Mutating a nanobody against KmtR

The target is the HTH-type transcriptional regulator KmtR from Thiomonas sp.: MVAEETIELLRAMANRRRLILLSLLLDGEHNVSALQALSGHTQACVSQHLAVMRKARLVAAQRRGHSVVYRLQPQVAGAVRELLGACLAPT

The starting binder is a nanobody, numbered sequentially along its chain: QVQLVESGGGLVQAGGSLRLSCAASGSTSRVEYQGWYRQAPGKQRELVAAIMRDGRIFYADSVKGRFTLSRDNAKNTVYLQMNSLKPEDTAVYYCNVKYYLRYWGQGTQVTVSS

Backbone model:
């Protein structure tokens, strides 16, 4: 049986821009400025998609002094890595 | 495939300098960005600096003004000049290249003693 939480998580992943951000977060923690720079999207766009992913418990925000960094939630990081690896890896 | 060779790490006293290099070999014509991450013991891996295909460079706030990233496109090599090093910069530094797939170097230890 597929839990409701799993469906919500998949819906939050089903977006090109969010997949790009998730792929960056697999590499390490990033603040919004870094995600903006590496993704090429506006700060508002990045912040909006981070909010969607945070609500779905894909990502967590953590305070570092006066700034906020984002990371993958540890309990989903492995599954995200496997999924993106399978979808992005050529044969 | 892309293969990365890192060099330049080591032990240095606080206030000193090191230069890291990362040479990429293989098919690199479509690289989206190249850069450096670091991971200190007990901490998560973090972005240090990256250079995008269009030449824009990003620096983490903790290293701005002290570290300089540069790229030699003819050699497919990026360099990280690290000046005014602090003990907090102690970490394994990883070269990273994004081209469709992510490619990572083996890591090079940088240790800054007080």
């Amino acid at each position: 049986m597929v839990a409701e939480e799993t469906i919500e998580l998949l819906r939050a992943m089903a977006n090109r821009r969010r997949l790009i951000l998730l792929s960056l977060l697999l590499d390490g923690e990033h603040n919004v400025s870094a995600l903006q720079a590496l993704s090429g999207h506006t700060q508002a766009c990045v912040s909006q998609h981070l909010a969607v992913m945070r609500k779905a418990r894909l990502v967590a925000a953590q305070r570092r002094g006066h700034s906020v960094v984002y990371r993958l939630q540890p309990q989903v990081a492995g599954a995200v890595r496997e999924l993106l690896g399978a979808c992005l890896a050529p044969t | 495939q892309v293969q990365l060779v890192e060099s330049g790490g080591g032990l240095v006293q606080a206030g000193g300098s090191l230069r890291l290099s990362c040479a990429a070999s293989g098919s690199t014509s479509r690289v989206e960005y190249q850069g450096w991450y670091r991971q200190a013991p007990g901490k998560q891996r973090e972005l240090v600096a990256a250079i995008m295909r269009d030449g824009r460079i990003f620096y983490a706030d903790s290293v701005k003004g002290r570290f300089t990233l540069s790229r030699d496109n003819a050699k497919n090599t990026v360099y990280l000049q690290m000046n005014s090093l602090k003990p907090e910069d102690t970490a394994v530094y990883y070269c990273n290249v994004k081209y469709y797939l992510r490619y990572w170097g083996q890591g090079t230890q940088v240790t800054v003693s007080s």

Every structure and outcome here comes from computer prediction, and no affinity has been measured.

Problem: Binder Arg56, in CDR2, grazes target Ala37, and binder Lys98, in CDR3, grazes target Ser23. Is the interaction likely to be reinforced by Arg56→Tyr with Lys98→Gln?

Solution: No, it is likely to be badly undermined. The variant has no reliable pose. Two positive charges disappear together, and such light contacts do not tell us which loss matters.

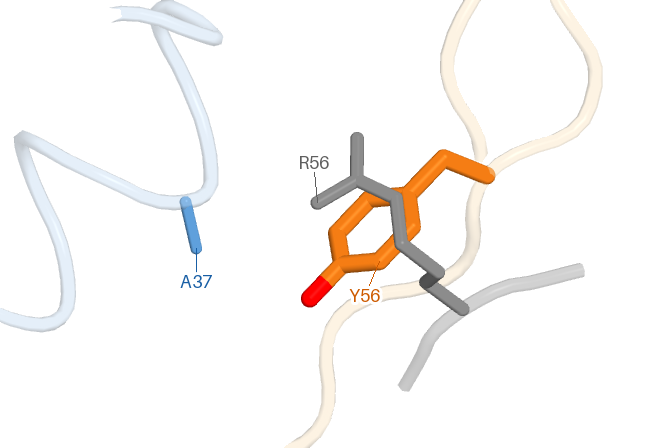
Arg56→Tyr beside target Ala37, with the old side chain in gray, the new one in orange and target residues in blue. These views use one predicted model apiece and draw its polar contacts as dashes; the text counts only contacts that most of the models share.

Problem: In CDR3, Leu101 rests against target Leu88, Ala89 and Pro90. Its neighbor Arg102 hydrogen-bonds to the side chain and backbone of target Ser23 and forms a salt bridge with target Asp27. Would a variant with Leu101→Ile and Arg102→Phe be preferred over the starting design?

Solution: No, the starting design is predicted to bind better, and the variant cannot be placed with confidence. Phenylalanine can supply neither the hydrogen bonds nor the charge, making it the likelier culprit.

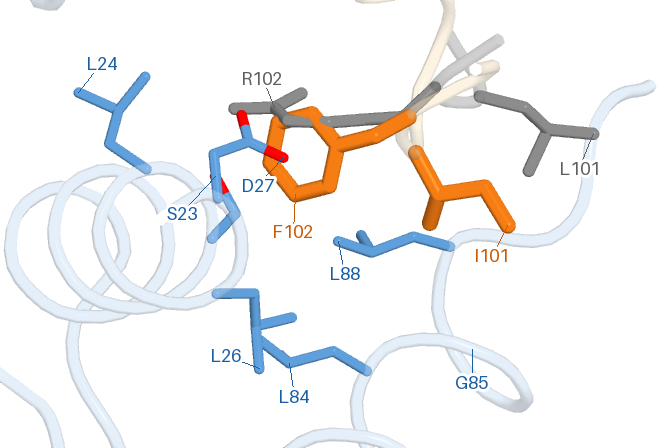
Leu101→Ile and Arg102→Phe, with target residues including Ser23, Asp27 and Leu88.

Problem: Does Leu101→Ile paired with Lys98→Arg, at the edge of target Ser23, reduce how well the binder holds on?

Solution: No, the predicted hold becomes firmer, and both mutations are carried forward. Arg98 hydrogen-bonds to target Ser23, while Ile101 keeps target Ala89 and Pro90 but lets go of Leu88. Arginine's longer reach and extra hydrogen-bond donors may help, though the credit belongs to the pair.

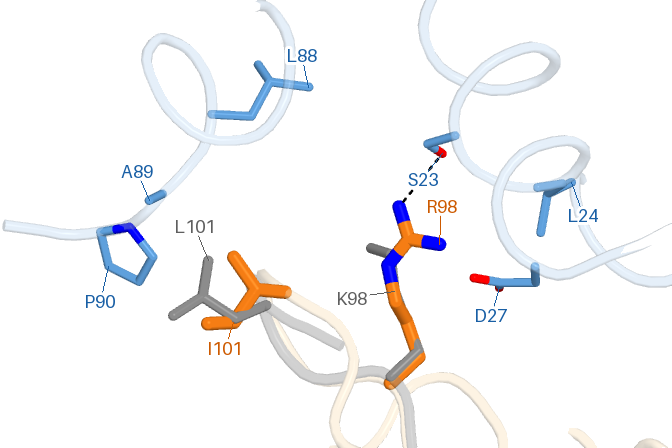
Lys98→Arg and Leu101→Ile, with target residues including Ser23, Ala89 and Pro90.

Problem: Phe58, in CDR2, lies against target Ser33, Ala34 and Ala37, all on a helix. Is Phe58→Val likely to strengthen the interaction?

Solution: Yes, the predicted gain is large, and Val58 joins the best design so far. Valine touches only target Ala34, but binder Met52 now packs against target Ala37, and binder Leu47 gains a backbone hydrogen bond with target Glu29. The bulky ring may have kept the surfaces from settling together. The gain comes even though binder Glu46 ends up near the like charge of target Glu29.

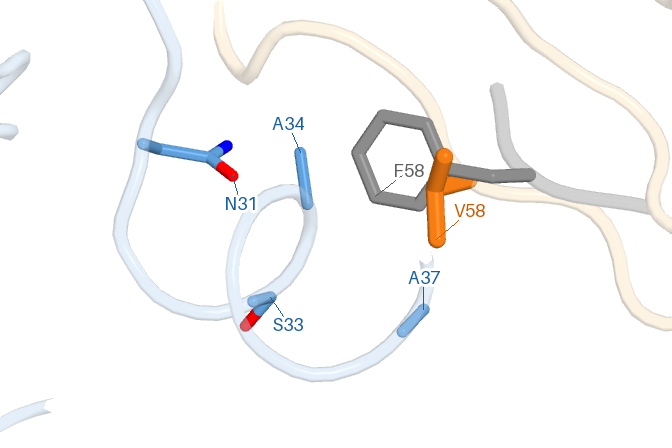
Phe58→Val beside target Asn31, Ser33, Ala34 and Ala37.

Problem: Arg56 brushes target Ala37, while Arg102 bonds to target Ser23 and Asp27. Would a variant with Arg56→Lys and Arg102→Trp engage the target better?

Solution: No, the best design so far is predicted to bind far better. No convincing pose emerges. Position 56 keeps its charge, so suspicion falls mainly on tryptophan, which cannot form the salt bridge.

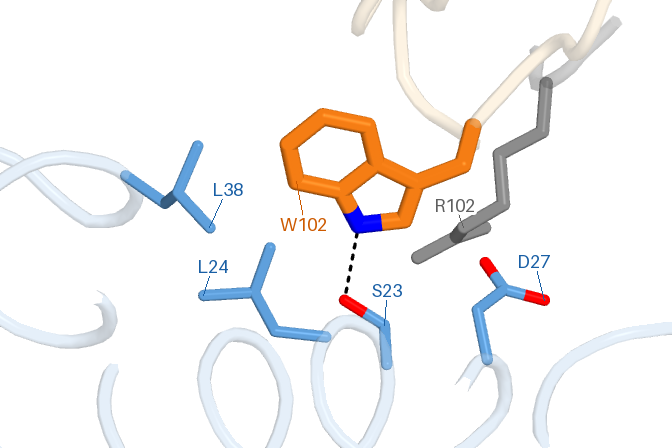
Arg102→Trp with target Ser23, Leu24, Asp27 and Leu38.

Problem: Tyr33, in CDR1, packs against target Leu24 and Leu38, and Val58 against target Ala34. Does Tyr33→His with Val58→Phe loosen the hold?

Solution: Yes, the predicted hold is greatly reduced. His33 touches only target Leu38, and Phe58 resumes its old contacts. Three others vanish: binder Leu47 with target Glu29, binder Met52 with target Leu38, and binder Asp61 with target Asn31. Since the opposite swap at 58 helped on its own, the returning ring is the likelier cause.

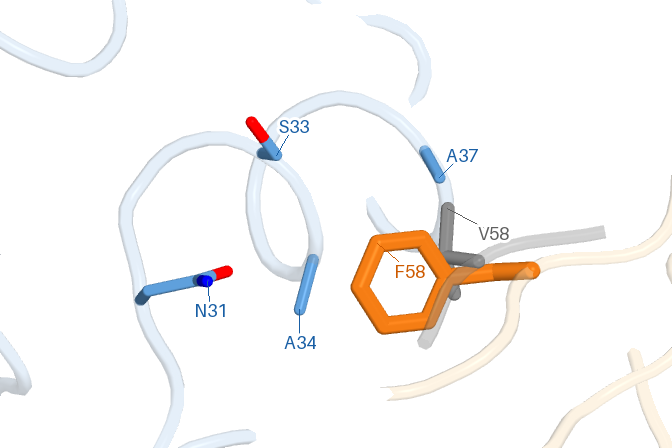
Val58→Phe beside target Asn31, Ser33, Ala34 and Ala37.

Problem: Ile57, in CDR2, has no lasting contact with the target. Is Ile57→Val likely to reinforce the interaction?

Solution: No, it is likely left about as is, and Ile57 stays. Valine makes no lasting contact either, so trimming one methyl group probably changes little that the target can sense.

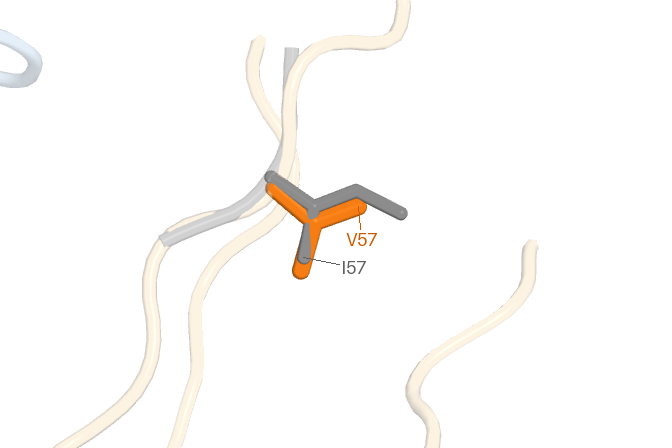
Ile57→Val, with no target residue near enough to draw.

Problem: Val58 sits against target Ala34, and Arg102 against target Ser23 and Asp27. Would Val58→Leu with Arg102→Tyr be preferred over the best design so far?

Solution: No, the variant is predicted to bind far worse and has no dependable pose. Tyrosine offers a hydroxyl but no positive charge for target Asp27. Leucine may also crowd the helix, and the two effects cannot be separated.

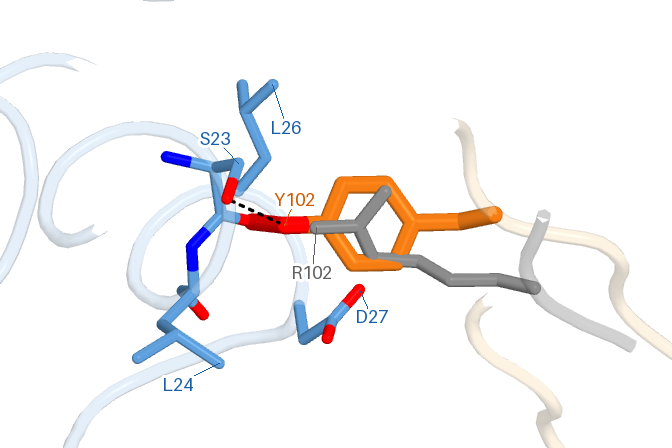
Arg102→Tyr with target Ser23, Leu24, Leu26 and Asp27.

Problem: Does Tyr33→Lys, replacing the ring that lies against target Leu24 and Leu38, weaken the binder's grip?

Solution: Yes, the predicted grip is weaker. Lys33 forms a salt bridge with target Asp27 and keeps Leu38 but loses Leu24, while binder Val58 also reaches target Leu38. A flexible, charged chain may suit this greasy patch less well than a ring. With binder Arg102 already paired to target Asp27, another salt bridge may add little.

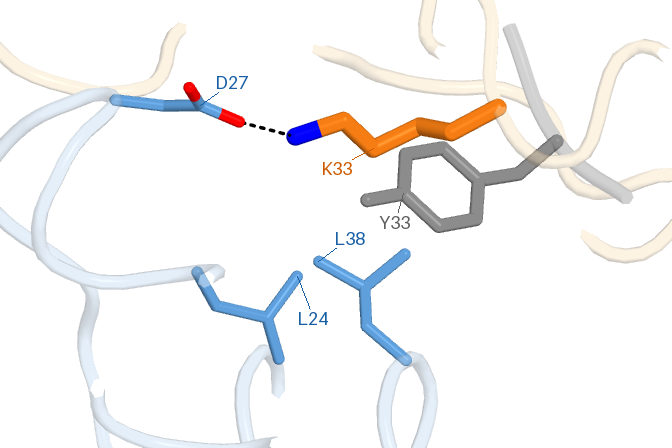
Tyr33→Lys with target Leu24, Asp27 and Leu38.

Problem: Consider Val58→Ala, beside target Ala34, together with Arg102→Lys, beside target Ser23 and Asp27. Is the interaction likely to be reinforced?

Solution: No, it is likely undermined. Lys102 keeps the salt bridge and the bond to the backbone of target Ser23, but loses the bond to its side chain. Ala58 touches target Ala34 and Leu38. Binder Arg56 gains a hydrogen bond to the backbone of target Ala37, while binder Met52 loses its packing there. Charge alone may not replace arginine, though alanine could also be too small.

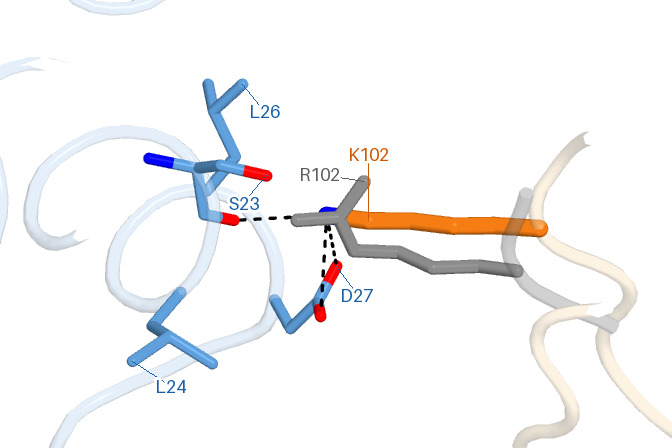
Arg102→Lys with target Ser23, Leu24, Leu26 and Asp27.

Problem: Tyr33 covers target Leu24 and Leu38, and Arg56 skims target Ala37. Would Tyr33→Phe with Arg56→Leu make a better partner for the target?

Solution: No, the best design so far is expected to bind better. Both new side chains touch the same residues as before, so the contacts do not explain the drop. Losing the hydroxyl or the charge could be responsible.

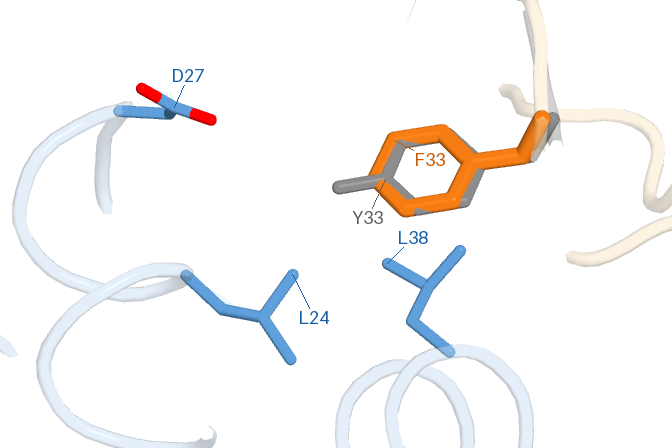
Tyr33→Phe with target Leu24, Asp27 and Leu38.

Problem: In the best design so far, Arg98 only lightly touches target Ser23. Does Arg98→Ser reduce the hold?

Solution: Yes, the predicted hold is reduced. Ser98 makes no lasting contact, and binder Met52 loses target Leu38. Arginine's length and charge may matter more than its light touch suggests, perhaps because target Asp27 is nearby.

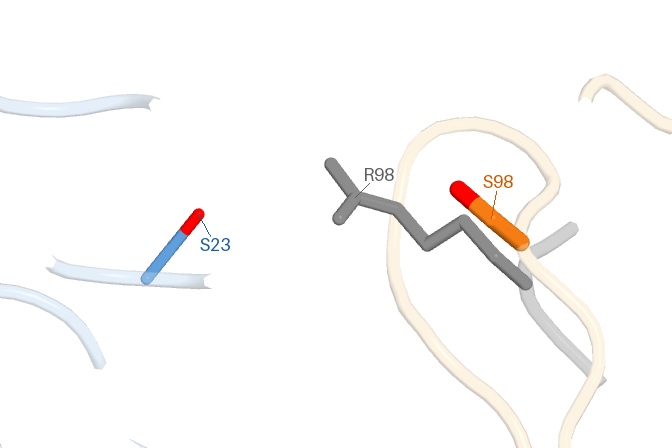
Arg98→Ser beside target Ser23.

Problem: Ala50, in CDR2, grazes target Leu38, as Arg98 does target Ser23. Are Ala50→Asn and Arg98→Ala likely to strengthen the interaction?

Solution: No, they are likely to weaken it severely, and the variant cannot be confidently placed. Shortening residue 98 has already proved costly, and a larger polar group near target Leu38 may add to the damage.

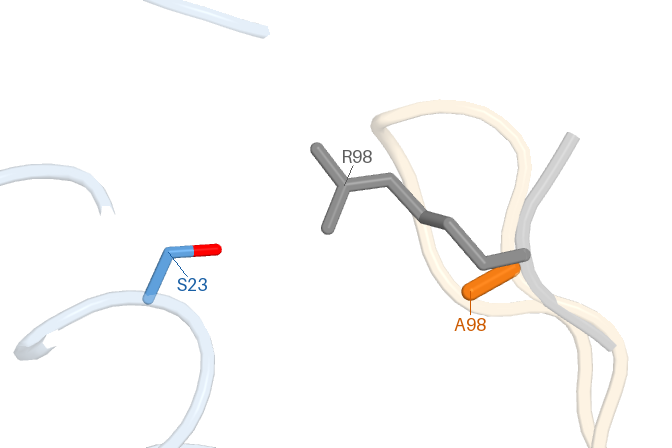
Arg98→Ala beside target Ser23, with the variant laid onto the earlier design's pose.

Problem: Tyr33 contacts target Leu24 and Leu38, while Tyr100, in CDR3, has no steady partner at this stage. Would a variant with Tyr33→Ile and Tyr100→Val be preferred?

Solution: No, the best design so far is predicted to bind better. Ile33 keeps only target Leu38, and Val100 brushes target Leu88. Binder Val58 picks up target Leu38 and binder Arg98 picks up target Leu24, without making up the difference. Either lost ring could account for the decline.

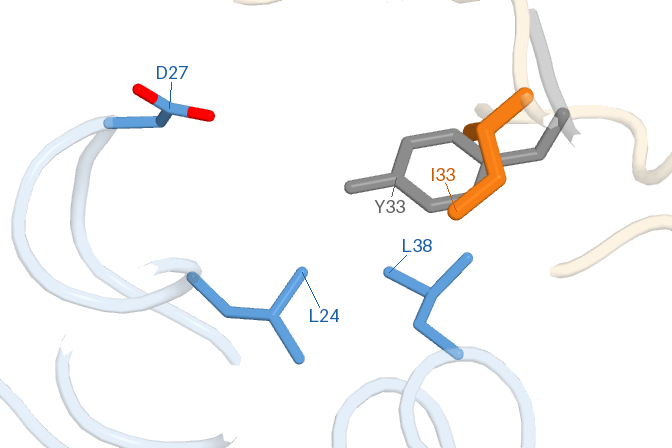
Tyr33→Ile with target Leu24, Asp27 and Leu38.

Problem: Met52, in CDR2, packs against target Ala37 and Leu38, and Tyr100 lacks a steady contact. Does Met52→Phe with Tyr100→Pro loosen the hold?

Solution: Yes, the predicted hold is much weaker. Phe52 touches the same two residues and Pro100 has no steady partner, but binder Tyr33 loses target Leu24 and binder Val58 loses target Ala34. The rigid ring may push its neighbors off the target, or proline may distort CDR3.

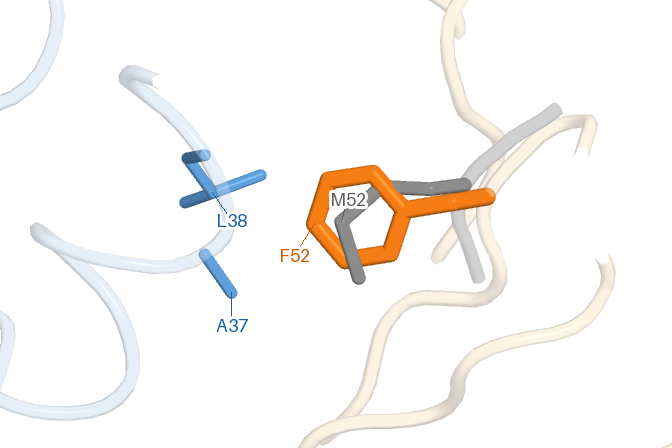
Met52→Phe with target Ala37 and Leu38.

Problem: Is Arg98→Tyr, at the position that grazes target Ser23, likely to reinforce the interaction?

Solution: No, it is likely undermined. Tyr98 finds no steady contact, and binder Arg102 loses its hydrogen bond to the backbone of target Ser23. Both small and large neutral replacements fall short here, which suggests that arginine offers more than bulk.

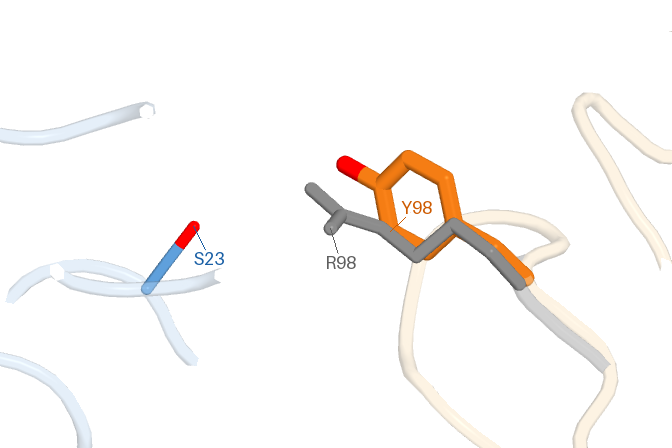
Arg98→Tyr beside target Ser23.

Problem: Tyr33 rests on target Leu24 and Leu38, while Tyr99, in CDR3, has no lasting target contact. Would Tyr33→His with Tyr99→Thr be preferred over the best design so far?

Solution: Yes, the variant is predicted to bind better, and both mutations are kept. His33 touches only target Leu38, Thr99 has no lasting contact, and binder Ile101 regains its packing against target Ala89. Threonine may help CDR3 settle, but neither mutation was tried alone. The result also suggests that Phe58 was the main problem in the earlier His33 variant.

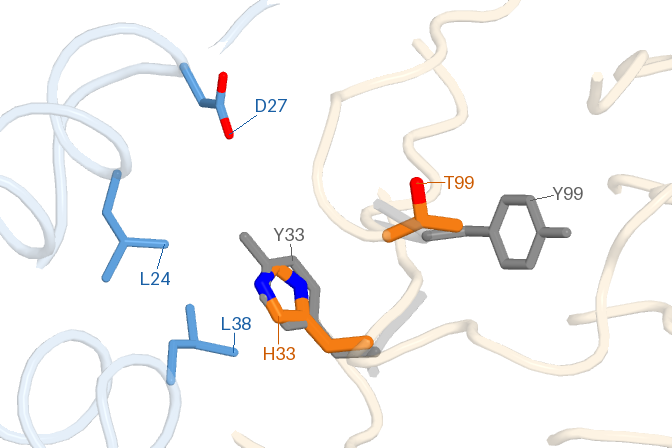
Tyr33→His and Tyr99→Thr, with target Leu24, Asp27 and Leu38.

That variant is the best overall, with a confidently modelled interface and far better predicted binding than the start. It carries Tyr33→His, Phe58→Val, Lys98→Arg, Tyr99→Thr and Leu101→Ile.

Its sequence is: QVQLVESGGGLVQAGGSLRLSCAASGSTSRVEHQGWYRQAPGKQRELVAAIMRDGRIVYADSVKGRFTLSRDNAKNTVYLQMNSLKPEDTAVYYCNVRTYIRYWGQGTQVTVSS

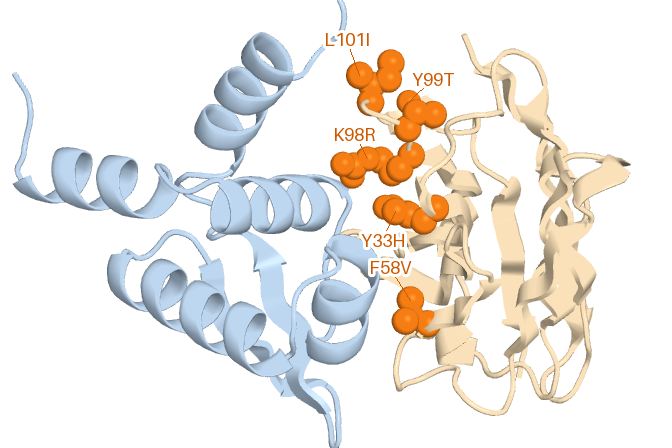
The final complex, with the target in pale blue, the binder in pale orange and the side chains that differ from the start as orange spheres.

So what does KmtR want from a binder? The predictions favor arginine at binder positions 98 and 102, where both side chains hydrogen-bond to target Ser23 and form salt bridges with target Asp27 in the final model. Neutral residues at 98 are best avoided, as are aromatics at 102, although those were always tried alongside another mutation.

Against the target helix carrying Ala34, Ala37 and Leu38, the predictions favor modest nonpolar side chains: valine at binder position 58 and methionine at 52. Phenylalanine at 58 is the clearest thing to avoid. Binder position 33 does best with a ring capable of hydrogen bonding, either tyrosine or histidine accompanied by Thr99, while lysine is disfavored despite its salt bridge. Binder Tyr100 and Ile101 supply nonpolar contact with the target loop at Ala89 and Pro90.

The binder's framework carries much of the rest. Its Tyr37, Gln44, Arg45, Leu47 and Trp104 meet the target stretch from Asp27 to His30, partly through backbone hydrogen bonds, and its Asp61 bonds to target Asn31 and Ser67. These positions were never varied, but the predictions favor CDR side chains that leave them room to sit close.